Mutational analysis of a minibinder against a DUF4847 protein

The target was a DUF4847 domain-containing protein from Bacteroidota, possibly a single domain of a larger chain. Its binding site combined strand residues, neighbouring loops and one face of a helix.

Target sequence: MRKKLIVLLLFAFMLNSCNDTATEITYRYDNTVIKRVDKRDRTTFYYNRIDSDSPKIWVEYSGINDGFSGYLRFEGNGKVSILSGDGYFQSSNIDTSKFKYKRILAHQRPDLGENVCFIQLATKYEQEKNLNTGTRIKVNYKDTKD

Starting 76-residue binder: MRERIREMYDEVFEYVDENPELFPPNMEVHLKPFFNRRGELEYEFYIYDPGKGWIEFPPFRDLESFKEAVRRRLRR

A model of the two together, with the target as the first chain:
Amino acid sequence: MRKKLIVLLLFAFMLNSCNDTATEITYRYDNTVIKRVDKRDRTTFYYNRIDSDSPKIWVEYSGINDGFSGYLRFEGNGKVSILSGDGYFQSSNIDTSKFKYKRILAHQRPDLGENVCFIQLATKYEQEKNLNTGTRIKVNYKDTKD
Amino acid sequence: MRERIREMYDEVFEYVDENPELFPPNMEVHLKPFFNRRGELEYEFYIYDPGKGWIEFPPFRDLESFKEAVRRRLRR
């Protein structure tokens, strides 16, 4: 009994000591919400709620594609686009009338501003850039334990 | 490998943060890891400057090469 309990506690402690913190970021414009979750193996953008059935777009980190940069554009009427020339974005449960990814070339860079913000893996840098854009997208950066 | 890429991101953006004279607030730094023809890890980077547009740089493999490239191209 006591040896099994000790081994179990050590195992649980080791799992908790991995210090794998998920960062949750909320982007809000009017009544439209995008939630971003950064984990060790991917960054996922969820339409509205973090839910397995929600439309989602993500970059999976495989050691080859461990970065991204781009833009969120809130199109109006609940529509949001992720625009990027970087990163390998994948999607599931997408209703493209509401939430989509569009690969863009350099000359297709959107002007930052009211309904467009910068996004990047380096979230401190992302936050600093967005403070200087005049965007009305409200962004909340929160660390959560996973 | 993933940890190596994350360390490079941290070091690059720490340098960017520490050198605002090279990287004014309106400037966007983009970093993209890739594997070259020999299977070696390299980093593409490119910079958007509102006054000049996109500025392209040769790929780098270490932080000192990044620093040298930006000092040469962004400031005299």
């Amino acid at each position: 009994m006591r040896k099994k309990l000790i081994v179990l506690l050590l195992f649980a402690f080791m799992l908790n000591s991995c210090n794998d913190t998920a960062t949750e970021i909320t982007y809000r414009y009017d009544n439209t919400v995008i939630k971003r979750v950064d984990k060790r193996d991917r960054t996922t953008f969820y339409y509205n709620r973090i839910d397995s059935d929600s439309p989602k777009i993500w970059v999976e980190y495989s050691g080859i594609n461990d970065g991204f940069s781009g833009y969120l554009r809130f199109e109006g009427n609940g529509k949001v686009s992720i625009l990027s020339g970087d990163g390998y974005f994948q999607s599931s449960n997408i209703d493209t009338s509401k939430f989509k990814y569009k690969r863009i070339l350099a000359h297709q860079r959107p002007d930052l501003g009211e309904n467009v913000c910068f996004i990047q893996l380096a979230t401190k840098y992302e936050q600093e850039k967005n403070l200087n854009t005049g965007t009305r997208i409200k962004v909340n950066y929160k660390d959560t334990k996973d | 490998m993933r940890e190596r890429i994350r360390e490079m991101y941290d070091e690059v953006f720490e340098y960017v943060d520490e050198n605002p004279e090279l990287f004014p607030p309106n400037m966007e730094v983009h970093l993209k890891p890739f594997f070259n023809r020999r299977g070696e890890l390299e980093y593409e980077f490119y910079i958007y400057d509102p006054g000049k547009g996109w500025i392209e740089f040769p790929p780098f493999r270490d932080l000192e090469s990044f620093k040298e490239a930006v000092r040469r191209r962004l400031r005299r």

On the target, the strands contributed Ser69, Tyr71, Phe118 and Gln120, the loops included Asp66, Ala106, Arg109 and Leu121, and the helix presented Lys124, Tyr125 and Lys129. All structures were predicted, and every binding outcome was computed from them rather than measured. Each step mutated the best binder so far, the incumbent, and was compared with it.

Step 1 combined N26D and L31I. The binder's loop residue Asn26 only grazed target Lys129, and Leu31, in the first strand, had no persistent target contact. The modelled interface was essentially unchanged, and the starting design remained the incumbent. Asp26 stayed marginal despite its charge, and Ile31 gained no partner.

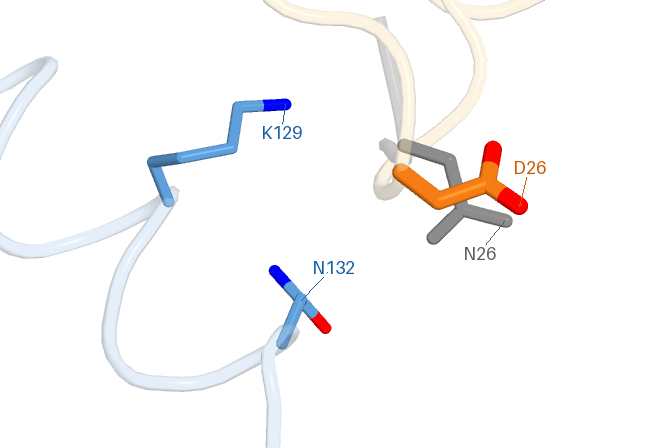
N26D beside target Lys129 and Asn132, with the old side chain gray, the new one orange and target residues blue. Here and below, any dashes link polar atoms that lie close in one sampled model; the text counts only contacts that most of the models share.

Step 2 introduced F35Y and Y48F. Phe35, in the first strand, lay against target Ile64, and Tyr48, in the second, against target Arg109. Predicted binding held level, and neither mutation was kept. Tyr35 rested on target Gly63 instead, while Phe48 still met Arg109, suggesting that this contact needed no hydroxyl.

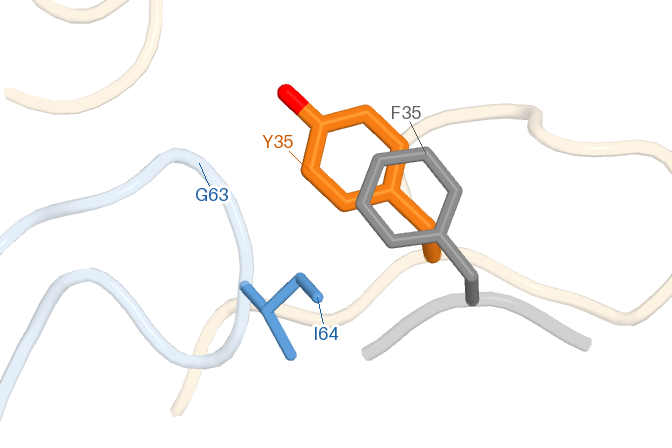
F35Y with target Gly63 and Ile64.

Step 3 made W54H in the third strand. Trp54 hydrogen-bonded to the backbone of target Ala106 and packed against Ala106 and Arg109. The modelled interface deteriorated sharply, and the mutation was dropped. No reliable pose emerged. Histidine can donate a hydrogen bond, but its smaller ring probably lacked the indole's reach and surface.

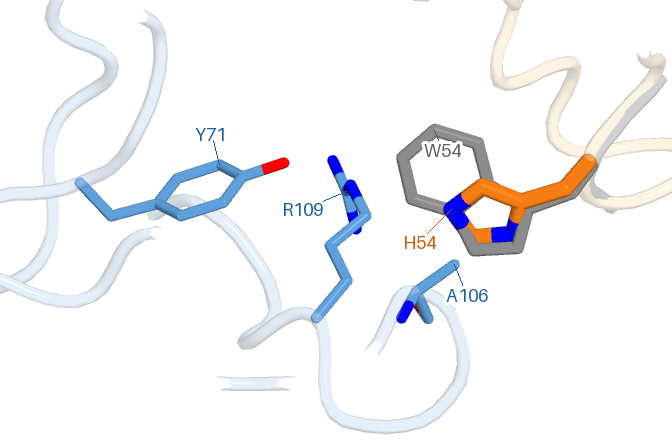
W54H with target Tyr71, Ala106 and Arg109.

Step 4 tested V29I in the first strand. Val29 hydrogen-bonded through its backbone to target Gln120 and Tyr125 and packed against the latter. The variant was expected to be a weaker binder and was discarded. Ile29 preserved these interactions, although binder Pro33 gained contact with target Asp66 and binder Tyr9 lost target Gly67. The extra methyl group may have shifted the fit, but the contacts gave no clear explanation.

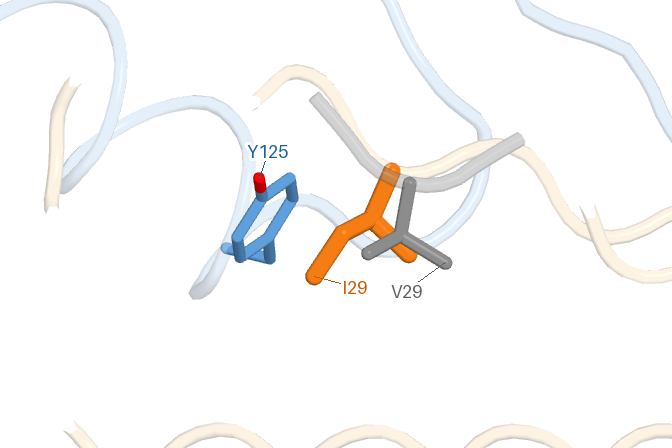
V29I with target Tyr125.

Step 5 paired E28Q and H30T, both in the first strand. Glu28 formed a salt bridge with target Arg109 and a hydrogen bond with Tyr71, His30 hydrogen-bonded to target Ser69, and both touched target Phe118. The modelled interface deteriorated severely, so the incumbent stood. The variant could not be placed confidently. Loss of the charge, the ring or both could have been responsible.

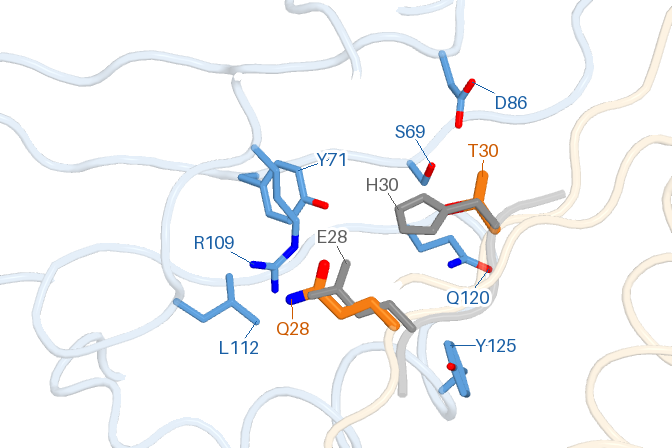
E28Q and H30T overlaid on the earlier pose, with target residues including Ser69, Tyr71 and Arg109.

Step 6 combined F13A and E28S. Phe13, in the first helix, packed against target Gln120, Ala122 and Tyr125, while Glu28 engaged target Tyr71, Arg109 and Phe118. A much weaker binder was expected, and the pair was rejected. Its pose was uncertain. Removing both an aromatic surface and a salt bridge plausibly explained the loss, though their shares could not be separated.

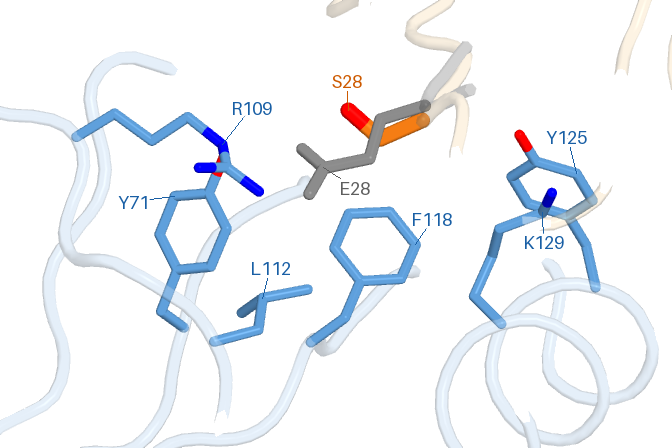
E28S overlaid on the earlier pose, with target residues including Tyr71, Arg109 and Phe118.

Step 7 made W54P, replacing the indole that lay against target Ala106 and Arg109. The modelled interface deteriorated greatly, and Trp54 was retained. No dependable complex was predicted. Proline suits strands poorly, but the similar result with histidine pointed to loss of the large ring as the common cause.

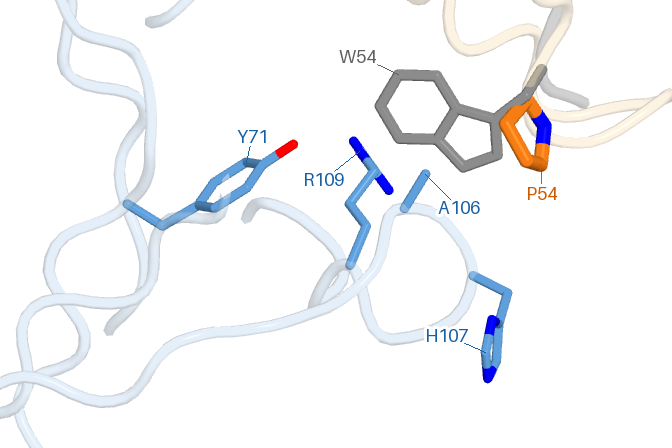
W54P with target Tyr71, Ala106, His107 and Arg109.

Step 8 introduced R4E and I5Q in the first helix. Arg4 had no lasting target contact, and Ile5 packed against target Asp66. The modelled interface improved greatly, and this variant became the incumbent. Glu4 also lacked a partner, and Gln5 only brushed Asp66. Binder Met1, however, gained a backbone-to-backbone hydrogen bond with target Arg40 and packed against target Asp66 and Leu121, while binder Arg6 and Tyr9 lost contact with target Tyr61 and Gly67, respectively. The helix may have settled differently, an effect not assignable to either mutation alone.

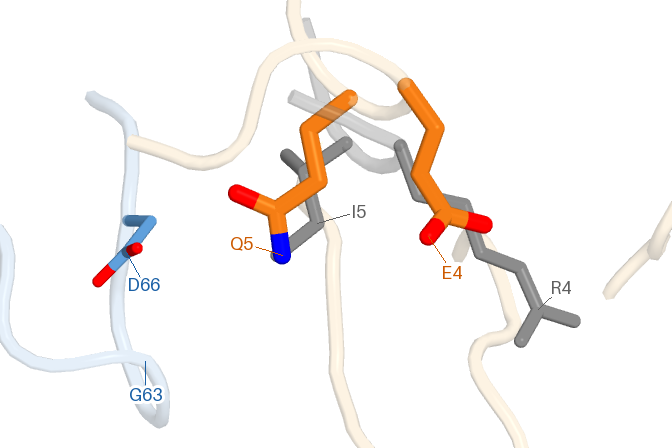
R4E and I5Q with target Gly63 and Asp66.

Step 9 applied Q5I and N26D, at positions that made only glancing contact with target Asp66 and Lys129, respectively. The result was expected to be a stronger binder and replaced the incumbent. Ile5 again packed against Asp66, whereas Asp26 remained peripheral, so restored packing was the likelier reason. Because position 5 had now reverted, the earlier gain probably owed more to R4E, perhaps through an acidic residue stabilising the start of the helix.

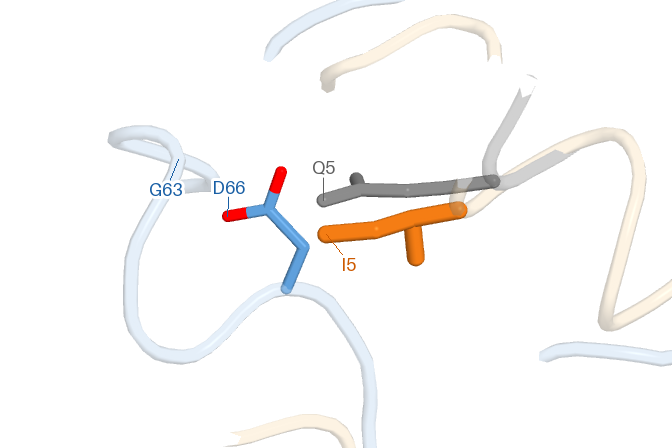
Q5I with target Gly63 and Asp66.

Step 10 combined D17H and H30K. Asp17, in the first helix, formed a salt bridge with target Lys124 but sat near the like-charged Glu128, and His30 contacted target Ser69 and Phe118. The modelled interface deteriorated, and neither mutation was adopted. His17 packed against Lys124 and hydrogen-bonded to Glu128. Lys30 still touched Ser69 but left Phe118 and bonded to the backbone of target Ala106, while binder Trp54 moved from Ala106 to target His107. The new bonds apparently did not offset the lost interactions.

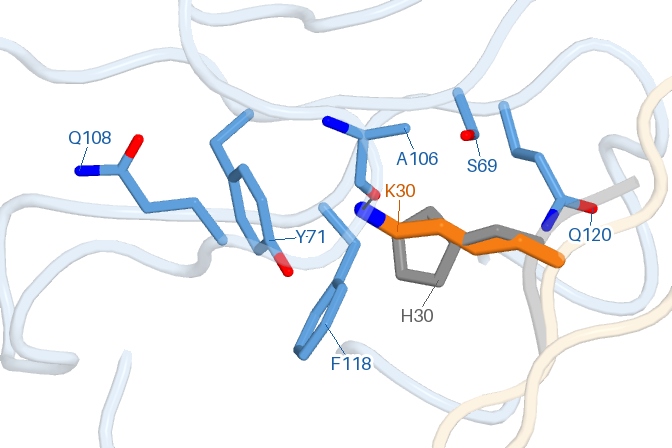
H30K with target residues including Ser69, Ala106 and Phe118.

Step 11 paired H30K with L31I. His30 lay against target Ser69 and Phe118, whereas Leu31 had no regular partner. The variant was expected to be a far weaker binder and was set aside. Its placement was unreliable. Since L31I had been tolerated in step 1, the lysine was the likelier cause.

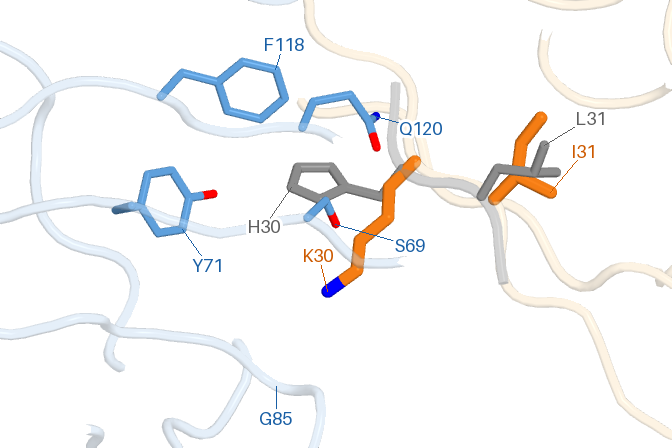
H30K and L31I overlaid on the earlier pose, with target residues including Ser69, Tyr71 and Phe118.

Step 12 tested H30K alone, removing the ring that contacted target Ser69 and Phe118. The modelled interface deteriorated sharply, leaving the incumbent in place. No convincing pose was found, so this mutation sufficed for the loss. A flexible, charged chain probably could not reproduce histidine's combination of hydrogen bonding and ring packing. Why the penalty was milder alongside D17H remained unclear.

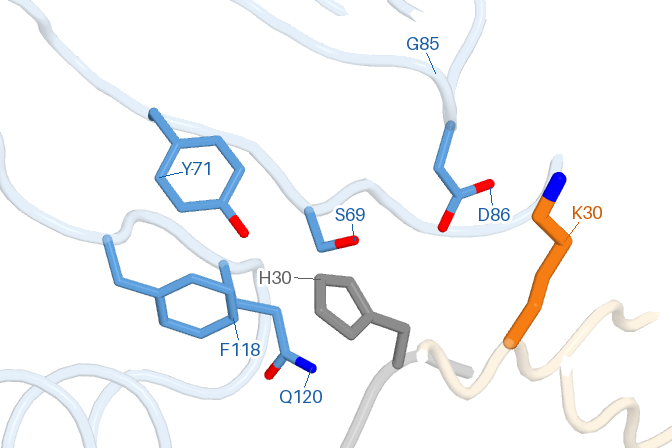
H30K with target residues including Ser69, Phe118 and Gln120.

Step 13 introduced Y9S and F13E on one face of the first helix. Tyr9 rested on target Leu121, and Phe13 on target Gln120, Ala122 and Tyr125. A much weaker binder was expected, and both mutations were discarded. The binding mode was unresolved, plausibly because small or charged side chains could not cover this largely nonpolar patch.

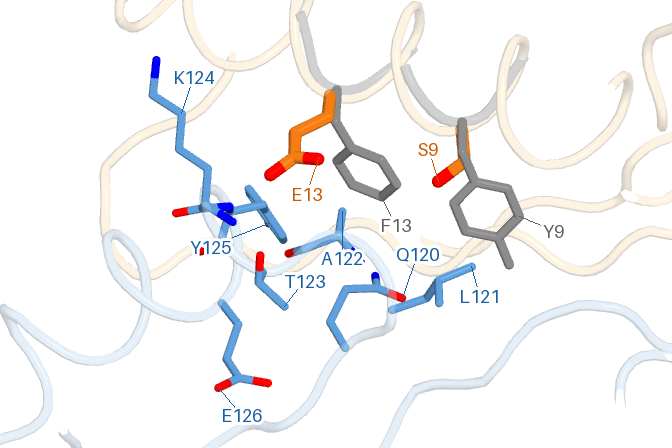
Y9S and F13E overlaid on the earlier pose, with target residues including Gln120, Leu121, Ala122 and Tyr125.

Step 14 made Y9E, replacing the ring that packed against target Leu121. The modelled interface deteriorated severely, and Tyr9 was kept. The prediction gave no trustworthy pose. Lost aromatic packing was a likely reason, possibly compounded by placing a carboxylate near target Asp66.

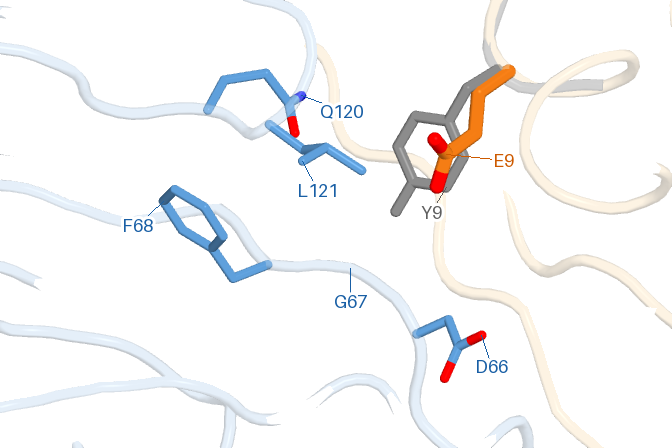
Y9E overlaid on the earlier pose, with target residues including Asp66, Gly67 and Leu121.

Step 15 made M27Y in the loop before the first strand. Met27 hydrogen-bonded through its backbone to target Tyr125 and Lys129. The modelled interface improved, and the variant became the incumbent. Tyr27 kept those bonds, and the backbone of binder Asp26 gained one to Lys129. The ring itself added no target contact, so it may have acted by positioning the loop.

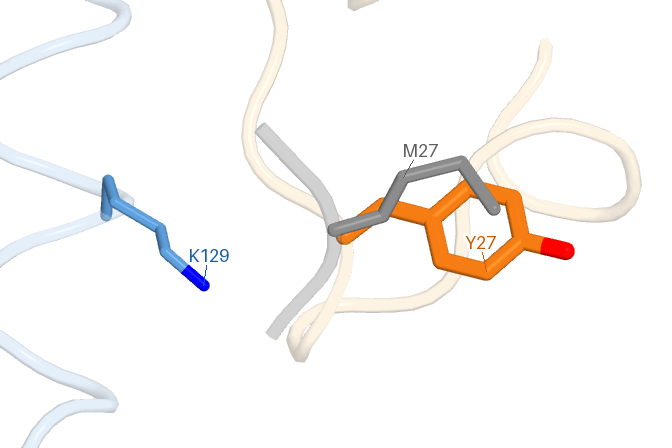
M27Y with target Lys129.

Step 16 combined Y9F and E28D. Tyr9 touched target Leu121, while Glu28 bonded to target Tyr71 and Arg109 and now packed against Tyr71, Phe118 and Lys129. The variant was expected to be a far weaker binder and was rejected. It lacked a credible pose, although both mutations were conservative. The shorter aspartate may have failed to reach its partners, but a role for the Tyr9 hydroxyl could not be excluded.

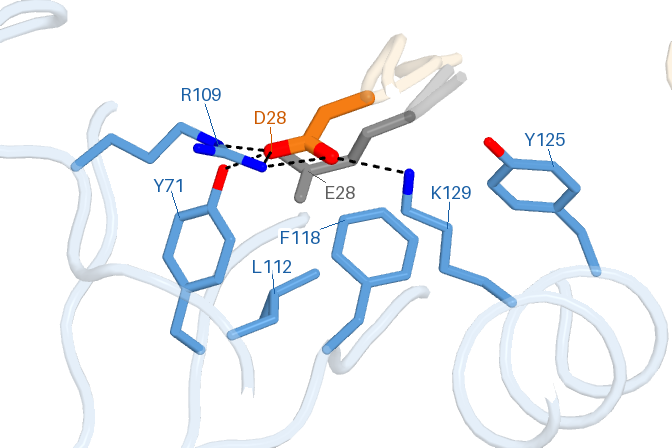
E28D with target residues including Tyr71, Arg109, Phe118 and Lys129.

Step 17 paired R6H and F13E in the first helix. Arg6 only skimmed target Arg40, whereas Phe13 packed against target Gln120, Ala122 and Tyr125. The modelled interface deteriorated greatly, and the incumbent was retained. The complex could not be modelled with confidence. Every variant lacking Phe13 had fared similarly, making loss of its ring the more plausible cause.

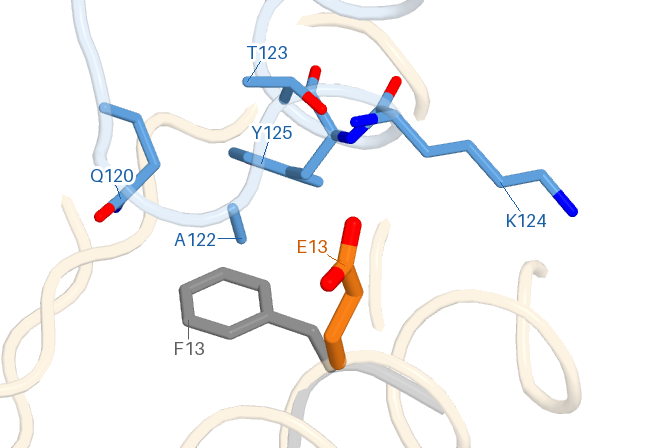
F13E overlaid on the earlier pose, with target residues including Gln120, Ala122 and Tyr125.

The best design came from step 15 and differed from the start by R4E, N26D and M27Y. Its interface was confidently predicted, and it was expected to be a much stronger binder than the starting design.

Final sequence: MREEIREMYDEVFEYVDENPELFPPDYEVHLKPFFNRRGELEYEFYIYDPGKGWIEFPPFRDLESFKEAVRRRLRR

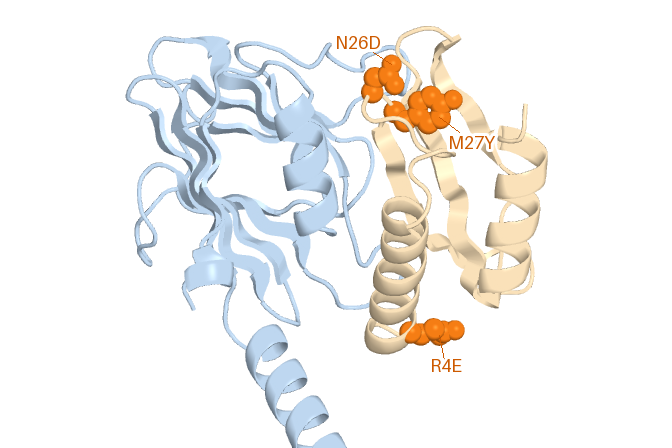
The final complex, with the target pale blue, the binder pale orange and side chains that differ from the start shown as orange spheres.

Overall, the predictions favored tyrosine at binder position 9 against target Leu121, histidine at 30 against target Ser69 and Phe118, and tryptophan at 54 against target Ala106 and Arg109. Valine was preferred to isoleucine at 29, beside target Tyr125. They also favored phenylalanine at 13 against target Gln120, Ala122 and Tyr125, and a full-length glutamate at 28 reaching target Tyr71 and Arg109, although neither position was mutated alone.

The modelled gains came at the periphery, in designs with glutamate at binder position 4, isoleucine at 5 against target Asp66, and tyrosine at 27 in a loop whose backbone bonded to target Tyr125 and Lys129. The predictions argued against shrinking the core rings, exchanging them for charged side chains, or shortening or neutralising the binder's Glu28.